Reading a minibinder's interface with RuvC, side chain by side chain

How do you grip a surface where greasy side chains, bare backbone and charged groups sit side by side? Burying the first pays, but covering the others without supplying a polar partner can cost. That is the problem posed by this site on the bacterial crossover junction endodeoxyribonuclease RuvC.

The target sequence: MITTGLGLIEARGGHCFYRGSAAIAPPRDWALERRLEHLFTATCEFLATHRPAFMVVEKLIHVQNSQVALKLGHARGVLLLASARSGVPMVDYTPREVKLAVSGNGAASKEQIQRMVQAVLGMKELPVPHDIADGLALAICHAHRTLKPARNALA

The starting design, a 90-residue helical minibinder: EEEEIKLSEELYELAEKLAEALLKDGDIDDELWAKVKKKLKGKGKDAIRRFAAYVILWIGRAYLNGLSEEKVEKLSKKYRKKFEEFLKEQ

This is the structural model for those sequences.
Amino acid sequence: MITTGLGLIEARGGHCFYRGSAAIAPPRDWALERRLEHLFTATCEFLATHRPAFMVVEKLIHVQNSQVALKLGHARGVLLLASARSGVPMVDYTPREVKLAVSGNGAASKEQIQRMVQAVLGMKELPVPHDIADGLALAICHAHRTLKPARNALA
Amino acid sequence: EEEEIKLSEELYELAEKLAEALLKDGDIDDELWAKVKKKLKGKGKDAIRRFAAYVILWIGRAYLNGLSEEKVEKLSKKYRKKFEEFLKEQ
């Protein structure tokens, strides 16, 4: 089980505001089922506390290592269950979609994404660790995608 | 106090307009860009960077709505170059 970063934002009138974050990193020496239970419990608590409109997660694509793919699938299944339990819809984006949506560069570095997230949310310091920045970027990506366009302002 | 929020809202709307003009025409609208620079002058580099980030965000949204990756990257790069030149002038 790898570290899971949760980022919470509020989107209002086309502005995105930072509202919170959490890194979920159970000890590496715990049994898989114990680590998955921890992920589930922590995620459910986060969703219950903040009651977001959506939970935005990274979509799994073409993972080269089959053992890594299985572990990511286990984690995704846990998040999906938390979504169902909490009544919070889950949506996903690929890493490349997020990079393009947030930075305009599909090959953006981890540092570039951190800086873009900082700028968009008006954060005083860079979001750390990288997993937190990734979670916030996912949230920004979805929140901004769902804004209603200002159609008549250009006519 | 509410006046400052509305002024911030005007800059946000200009970011959308600048991005939309770029997406429609494939190039930066010089008249809009001149207006944007006037509004950003004296606001500080952090405010200018935040504005730039929202322009990029509007361009990136077009990717999610079907614009090709190559076009999004090209347009974002054009804007970044123009924006960096403006920051150096500050």
């Amino acid at each position: 089980m790898i570290t899971t970063g949760l980022g919470l934002i509020e989107a209002r009138g086309g502005h995105c505001f930072y509202r919170g974050s959490a890194a979920i990193a159970p000890p590496r020496d715990w049994a898989l089922e114990r680590r998955l239970e921890h992920l589930f419990t922590a995620t459910c608590e986060f969703l219950a506390t903040h009651r977001p409109a959506f939970m935005v997660v990274e979509k799994l694509i073409h993972v080269q290592n089959s053992q890594v793919a299985l572990k990511l699938g286990h984690a995704r299944g846990v998040l999906l269950l938390a979504s169902a339990r909490s009544g919070v819809p889950m949506v996903d984006y690929t890493p490349r979609e997020v990079k393009l949506a947030v930075s305009g560069n599909g090959a953006a570095s981890k540092e570039q994404i951190q800086r873009m997230v900082q700028a968009v949310l008006g954060m005083k310091e860079l979001p750390v660790p990288h997993d937190i920045a990734d979670g916030l970027a996912l949230a920004i990506c979805h929140a901004h995608r769902t804004l209603k366009p200002a159609r008549n302002a250009l006519a | 106090e509410e006046e400052e929020i509305k002024l911030s809202e005007e800059l946000y709307e200009l970011a959308e307009k600048l991005a939309e003009a770029l997406l429609k025409d494939g190039d930066i609208d010089d008249e809009l860009w001149a207006k944007v620079k006037k509004k950003l002058k004296g606001k500080g580099k952090d405010a200018i960077r935040r504005f730039a980030a929202y322009v990029i965000l509007w361009i990136g949204r077009a990717y999610l709505n079907g614009l090709s990756e190559e076009k999004v990257e090209k347009l974002s790069k054009k804007y970044r170059k123009k924006f960096e030149e403006f920051l150096k002038e500050q």

Every structure and outcome here comes from computer prediction, with nothing measured at the bench. Each round mutates the binder and compares it with the current lead, initially the starting design.

1. Q: Binder Arg61, on helix 3, lies against target His144, Arg145 and Leu147. Nearby Leu64 contacts target Tyr93, Ala101 and Cys141, and its backbone hydrogen-bonds to Arg145. Does Arg61→Val/Leu64→Lys do anything to binding? A: Yes, it is predicted to weaken it. Val61 reaches only His144, and Lys64 only Arg145. Valine is probably too short, and lysine brings a positive charge to a partly nonpolar patch beside an arginine.

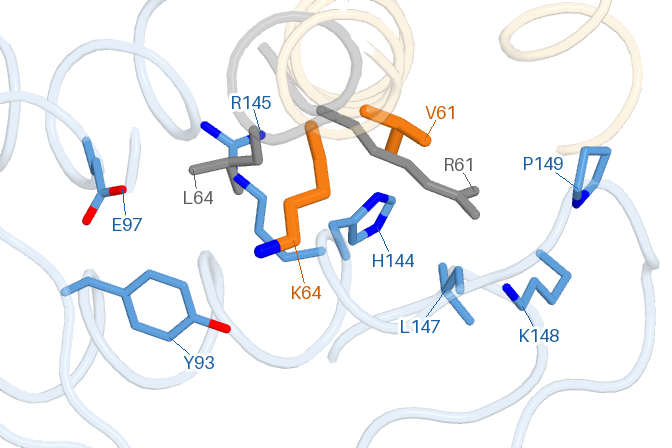
Arg61→Val/Leu64→Lys near target Tyr93, Glu97, His144, Arg145 and Leu147, with old side chains gray, new ones orange and target residues blue. The close-ups each come from a single predicted structure, whose polar contacts are dashed; the discussion ignores those that don't recur across predictions.

2. Q: Binder Tyr54, on helix 3, rests on target His15 and Val120 and hydrogen-bonds to the backbone of Cys16 and Val120. Arg61 spans target His144, Arg145 and Leu147. Is Tyr54→Val/Arg61→Tyr a stronger binder, a weaker one, or no change? A: Weaker, by prediction. Tyr61 keeps arginine's partners, while Val54 has no lasting contact with the target. That makes position 54 the likelier culprit, though the pair cannot be separated.

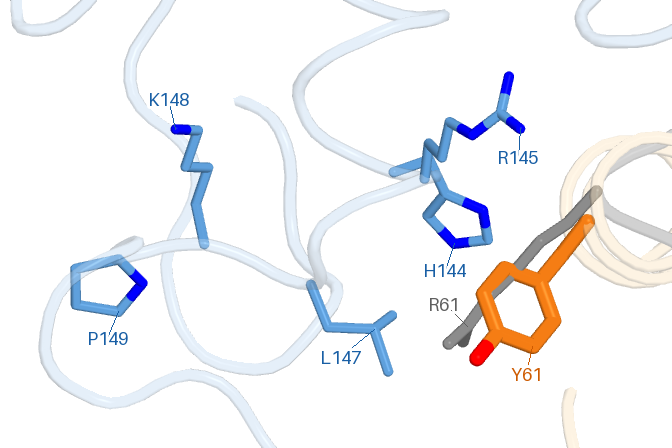
Arg61→Tyr beside target His144, Arg145 and Leu147.

3. Q: Assume Arg61→Leu/Leu64→Gln is introduced, changing the helix 3 pair that covers the target from Tyr93 across to Leu147. Is binding predicted to drop? A: Yes, it is. Leu61 loses target Leu147, and Gln64 retains only Arg145. As in round 1, a shorter residue at 61 and a polar one at 64 seem to leave this patch poorly covered.

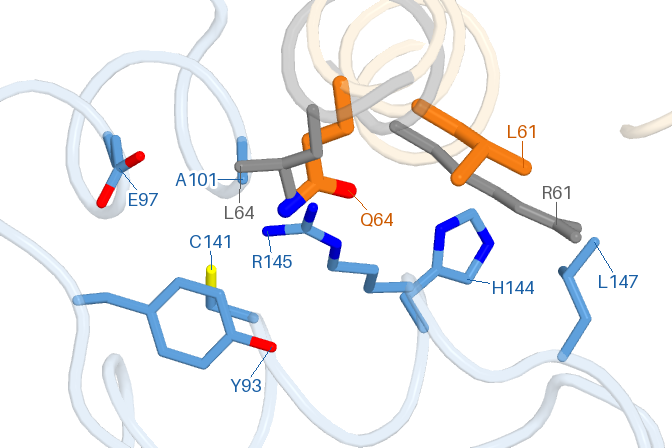
Arg61→Leu/Leu64→Gln with target Tyr93, Ala101, Cys141, His144, Arg145 and Leu147.

4. Q: On binder helix 4, Glu69 forms a salt bridge with target Arg96 and leans on Leu100, while Val72 grazes target Leu100 and Gly104. Claim: Glu69→Gln/Val72→Tyr and the current lead bind about equally. True or false? A: False; the variant is predicted to bind far worse. It cannot be placed on the target with confidence, so explanations are tentative. Glutamine lacks the charge for a salt bridge, and tyrosine may be too bulky here.

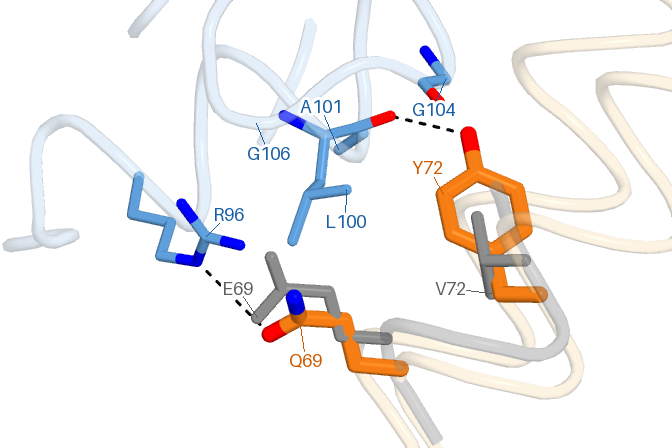
Glu69→Gln/Val72→Tyr with target Arg96, Leu100 and Gly104.

5. Q: Binder Glu2, in the N-terminal loop, has no settled target contact, and Arg50 on helix 3 lies against target Ala119 and Gly122. Would Glu2→Gln/Arg50→Val leave the binder binding any differently? A: Yes, more strongly in the prediction, and this becomes the current lead. Gln2 remains unengaged, Val50 just brushes Ala119, and binder Lys6 now meets target Phe17. Perhaps the N-terminal segment settles better, but the contacts offer no clear explanation.

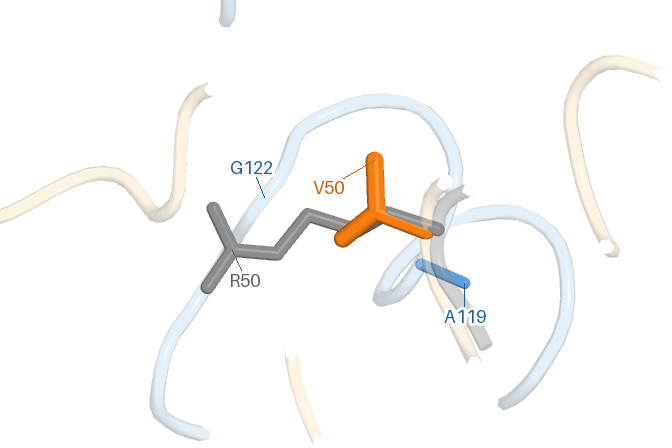
Arg50→Val beside target Ala119 and Gly122.

6. Q: Binder Leu57, mid-helix 3, nestles among target Val120, Ile140 and His144. Glu73 on helix 4 touches target Leu100 and hydrogen-bonds to the Gly106 backbone. Is Leu57→Ser/Glu73→Arg going to bind worse? A: Yes, far worse, as modelled. Ser57 hydrogen-bonds to target His144 and the Ala101 backbone, but these bonds probably cannot replace a buried leucine. Arg73 loses the Gly106 bond and only skims Gly104.

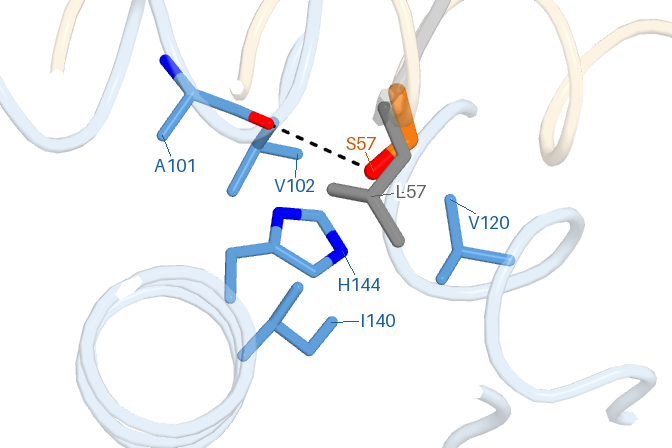
Leu57→Ser among target Ala101, Val102, Val120, Ile140 and His144.

7. Q: Binder Tyr54 hydrogen-bonds to the backbone of target Cys16 and Val120, and Glu69 pairs with target Arg96. Does Tyr54→Phe/Glu69→Pro do anything to binding? A: Yes, it is predicted to weaken it greatly. Phe54 still rests on target His15 and Val120, and Pro69 on Leu100, but the hydrogen bonds and salt bridge are gone. Packing alone appears insufficient, although proline may also disturb helix 4.

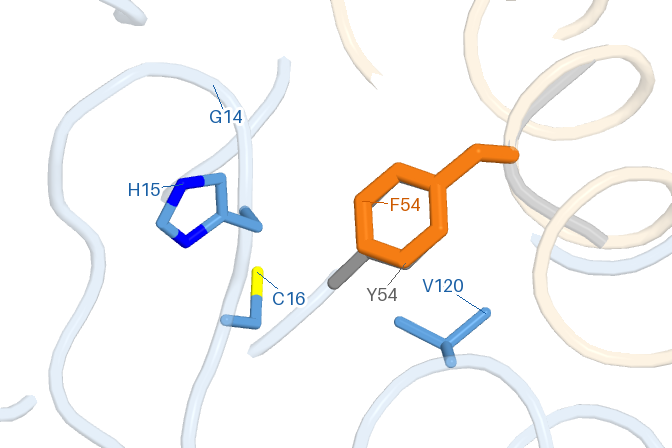
Tyr54→Phe near target His15, Cys16 and Val120.

8. Q: In the current lead, loop residue Glu4 forms a salt bridge with target Arg19 and hydrogen-bonds to the Tyr18 backbone. Binder Leu64 contacts target Tyr93, Ala101 and Arg145. Where does Glu4→Asp/Leu64→Phe belong: stronger, weaker or no change? A: No change is predicted, and the lead stays. Phe64 adds target Glu97 and Cys141, though the backbone bond to Arg145 goes. The shorter Asp4 loses both of glutamate's partners. A gain may be cancelling a loss, or neither may matter much.

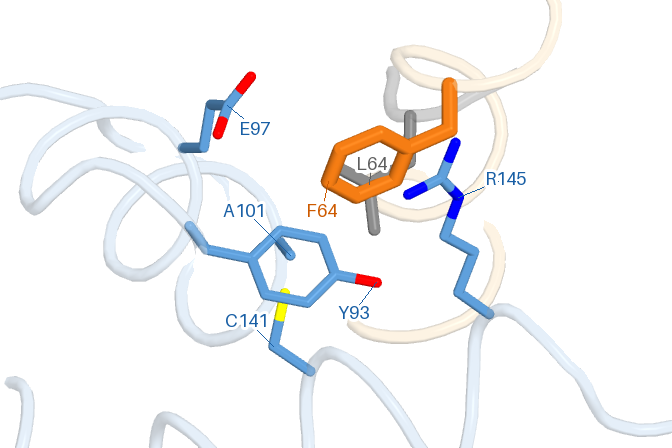
Leu64→Phe against target Tyr93, Glu97, Ala101, Cys141 and Arg145.

9. Q: Binder Ile5, in the loop, sits against target Gly122 with a hydrogen bond between their backbones, and Val72 lightly touches target Leu100 and Gly104. With Ile5→Leu/Val72→Arg, is binding predicted to drop? A: Yes, steeply. No reliable bound arrangement emerges. Both rounds that enlarge position 72 end this way, suggesting limited room, but each carries another mutation.

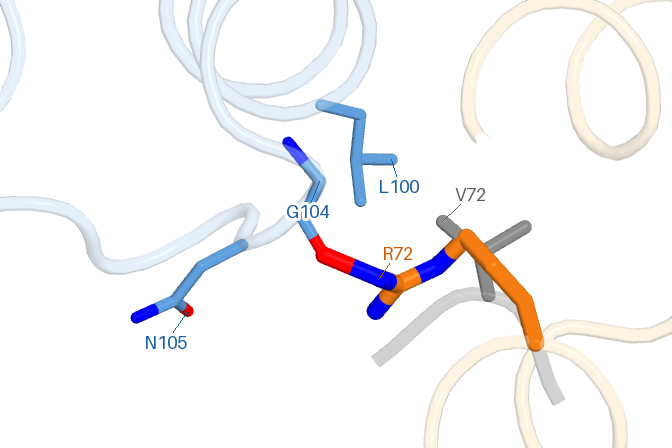
Val72→Arg near target Leu100, Gly104 and Asn105.

10. Q: Binder Lys6, in the loop, lies on target Phe17, and Glu9 on helix 1 grazes target Gly13 and His15. True or false: Lys6→Phe/Glu9→Asn binds about as well as the current lead? A: False; predicted binding is weaker. Phe6 contacts both His15 and Phe17, and Asn9 still brushes His15, but binder Ile5 no longer packs against target Gly122. The new ring may gain its contact by shifting the loop.

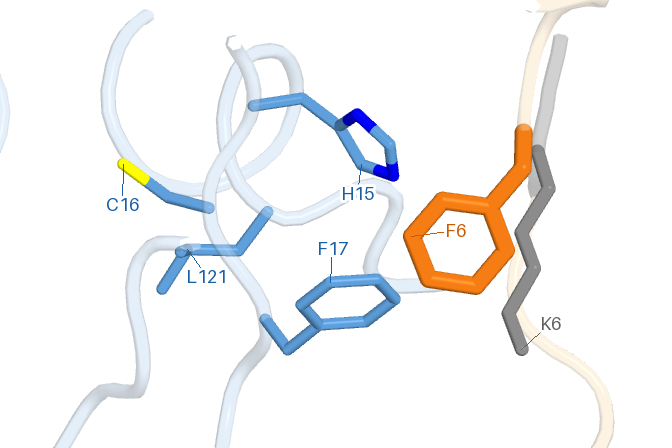
Lys6→Phe beside target His15 and Phe17.

11. Q: Binder Gln2 has no regular target partner, while Arg80 on helix 4 hydrogen-bonds to the backbone of target Ser103. Would Gln2→Glu/Arg80→Asn bind any differently? A: Yes, more weakly by prediction. Neither new residue holds a contact. Asparagine is probably too short to reach Ser103, though the restored charge at position 2 may also count.

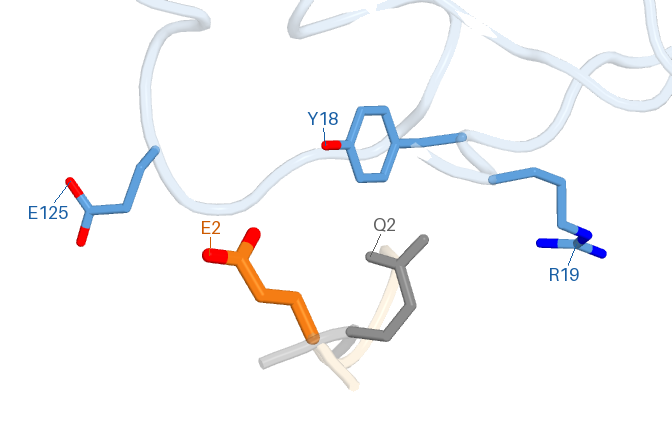
Gln2→Glu near target Tyr18, Arg19 and Glu125.

12. Q: Binder Gln2 is unengaged, and Tyr54 bridges target His15, Cys16 and Val120. Is Gln2→Glu/Tyr54→Val going to bind worse? A: Yes, the prediction is far worse. Glu2 stays unengaged and Val54 again loses hold of the target. A new salt bridge from binder Glu3 to target Lys124 does not compensate. Losing both ring and hydroxyl is the likely main cause.

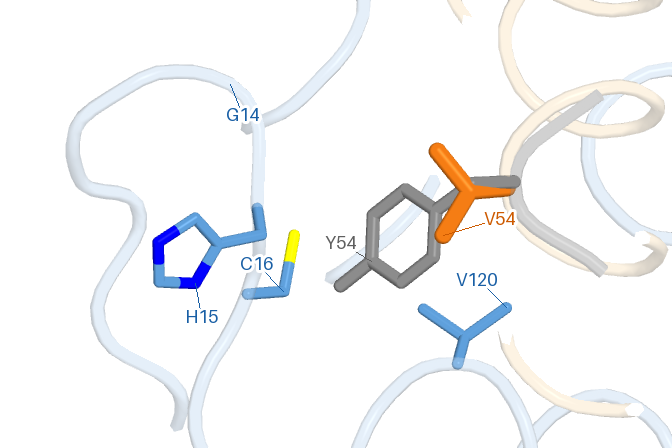
Tyr54→Val near target His15, Cys16 and Val120.

13. Q: Neither binder Gln2 nor Lys39, on helix 2, keeps in touch with the target. Does Gln2→Glu/Lys39→Phe do anything to binding? A: Yes, it weakens predicted binding. The new residues make no steady contact either, so the interface does not explain this. All three variants restoring Glu2 fare worse, hinting that glutamine is preferable, but none changes it alone.

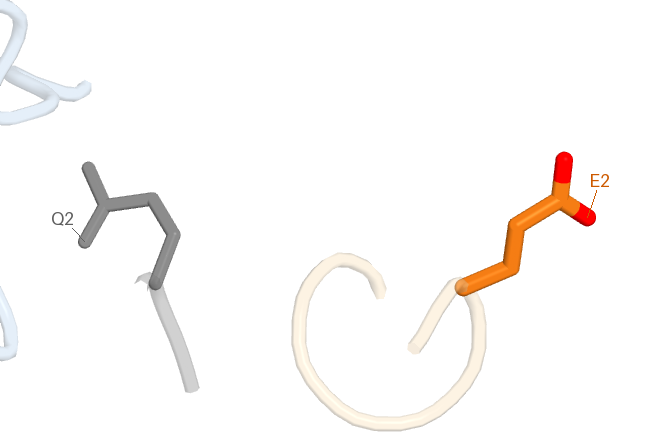
Gln2→Glu, with the old binder laid onto the new pose and no target residue close enough to draw.

14. Q: Binder Tyr12, on helix 1, rests on target His15, and Leu64 on target Tyr93, Ala101 and Arg145. Sort Tyr12→Leu/Leu64→Phe: stronger, weaker or no change? A: Stronger, as computed, and it becomes the current lead. Leu12 contacts target Gly14 and His15, and Phe64 again adds Glu97 and Cys141. Binder Tyr54 and the Leu7 backbone gain hydrogen bonds to His15, perhaps because leucine leaves more room. Phe64 was neutral alongside Asp4, so the gain belongs to the pair.

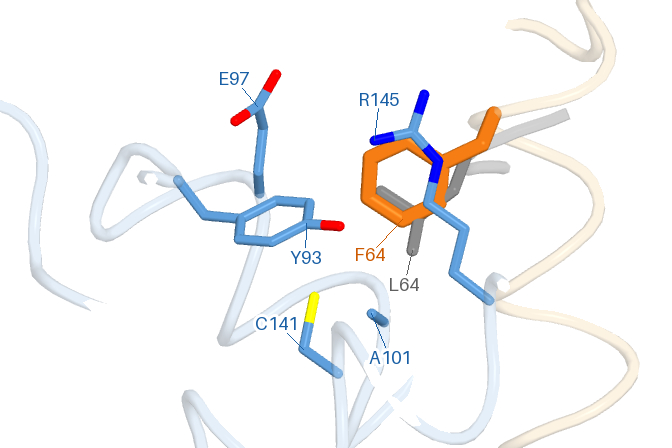
Leu64→Phe among target Tyr93, Glu97, Ala101, Cys141 and Arg145.

15. Q: Binder Ile5 shares a backbone hydrogen bond with target Gly122, and Gly60 on helix 3 just meets target Leu100 and Ala101. Assume Ile5→Glu/Gly60→Ser is introduced. Is binding predicted to drop? A: Yes, sharply. Ser60 hydrogen-bonds to the Leu100 backbone and presses on Ala101, while Glu5 loses Gly122. Binder Ala53 also loses target Ala119 and Val120. Even a small side chain at 60 may wedge helix 3 away, or the loop may have lost its anchor.

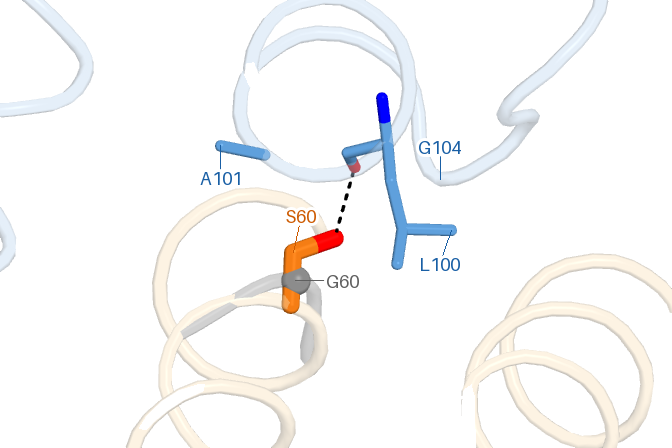
Gly60→Ser beside target Leu100 and Ala101.

16. Q: Binder Tyr54 hydrogen-bonds to target His15, Cys16 and Val120, and Phe64 covers target Tyr93, Glu97, Ala101, Cys141 and Arg145. Claim: Tyr54→His/Phe64→Trp roughly matches the current lead. True or false? A: False; it is expected to bind worse. His54 makes only glancing contact, and Trp64 loses Ala101 and Cys141. Histidine seems too short for the hydrogen bonds, and tryptophan too large to sit as deeply.

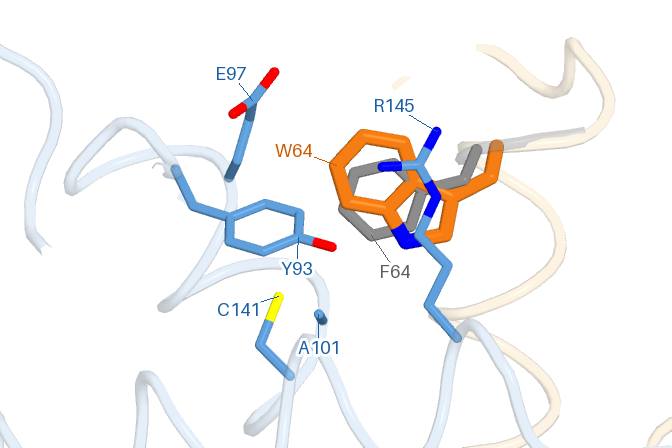
Phe64→Trp with target Tyr93, Glu97, Ala101, Cys141 and Arg145.

17. Q: Binder Leu57 now sits among target Val102, Val120, Ile140 and His144, and Arg80 still bonds to the target's Ser103 backbone. Would Leu57→Met/Arg80→Glu bind any differently? A: Yes, more weakly, according to the model. Met57 loses Val102, and Glu80 scarcely reaches Ser103. Unbranched methionine may fill the pocket less well, and a carboxylate cannot donate a hydrogen bond to a backbone carbonyl.

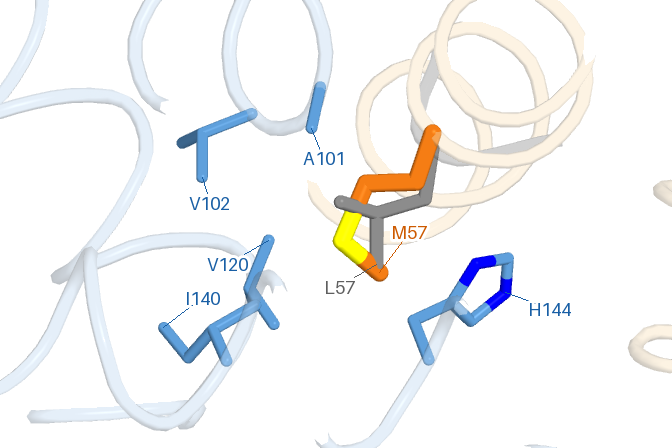
Leu57→Met among target Val102, Val120, Ile140 and His144.

The best design overall comes from round 14 and carries Glu2→Gln/Tyr12→Leu/Arg50→Val/Leu64→Phe. It is predicted to bind far better than the start, with a confidently modelled interface.

Its sequence: EQEEIKLSEELLELAEKLAEALLKDGDIDDELWAKVKKKLKGKGKDAIRVFAAYVILWIGRAYFNGLSEEKVEKLSKKYRKKFEEFLKEQ

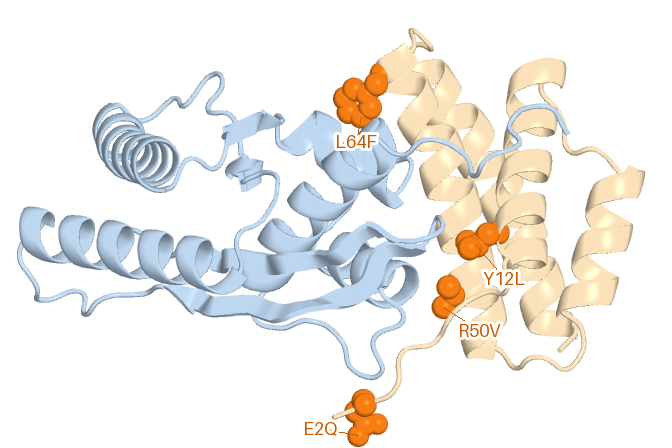
The final complex, with the target pale blue, the binder pale orange and side chains that differ from the start as orange spheres.

So what does this target want? Mutations always come in pairs here, so preferences at single positions are inferences. The predictions favor a core built on binder helix 3: leucine at 57 in the pocket around target Val120 and Ile140, phenylalanine or leucine at 64 near target Tyr93 and Ala101, and tyrosine at 54, whose ring packs while its hydroxyl serves polar partners. Glycine at 60 appears to allow a close approach, and arginine at 61 reaches along target His144 to Leu147.

Around that core, they favor polar side chains with the right charge and reach: binder Glu69 for target Arg96, Glu73 for the Gly106 backbone and Arg80 for the Ser103 backbone. At the binder's N-terminal end, they favor Ile5 beside target Gly122 and Leu12 beside His15, with Gln2 and Val50 kept as a pair. They argue against polar residues at 57 or 64, tryptophan at 64, bulk at 72, replacing Tyr54, and adding a new contact at the expense of established ones.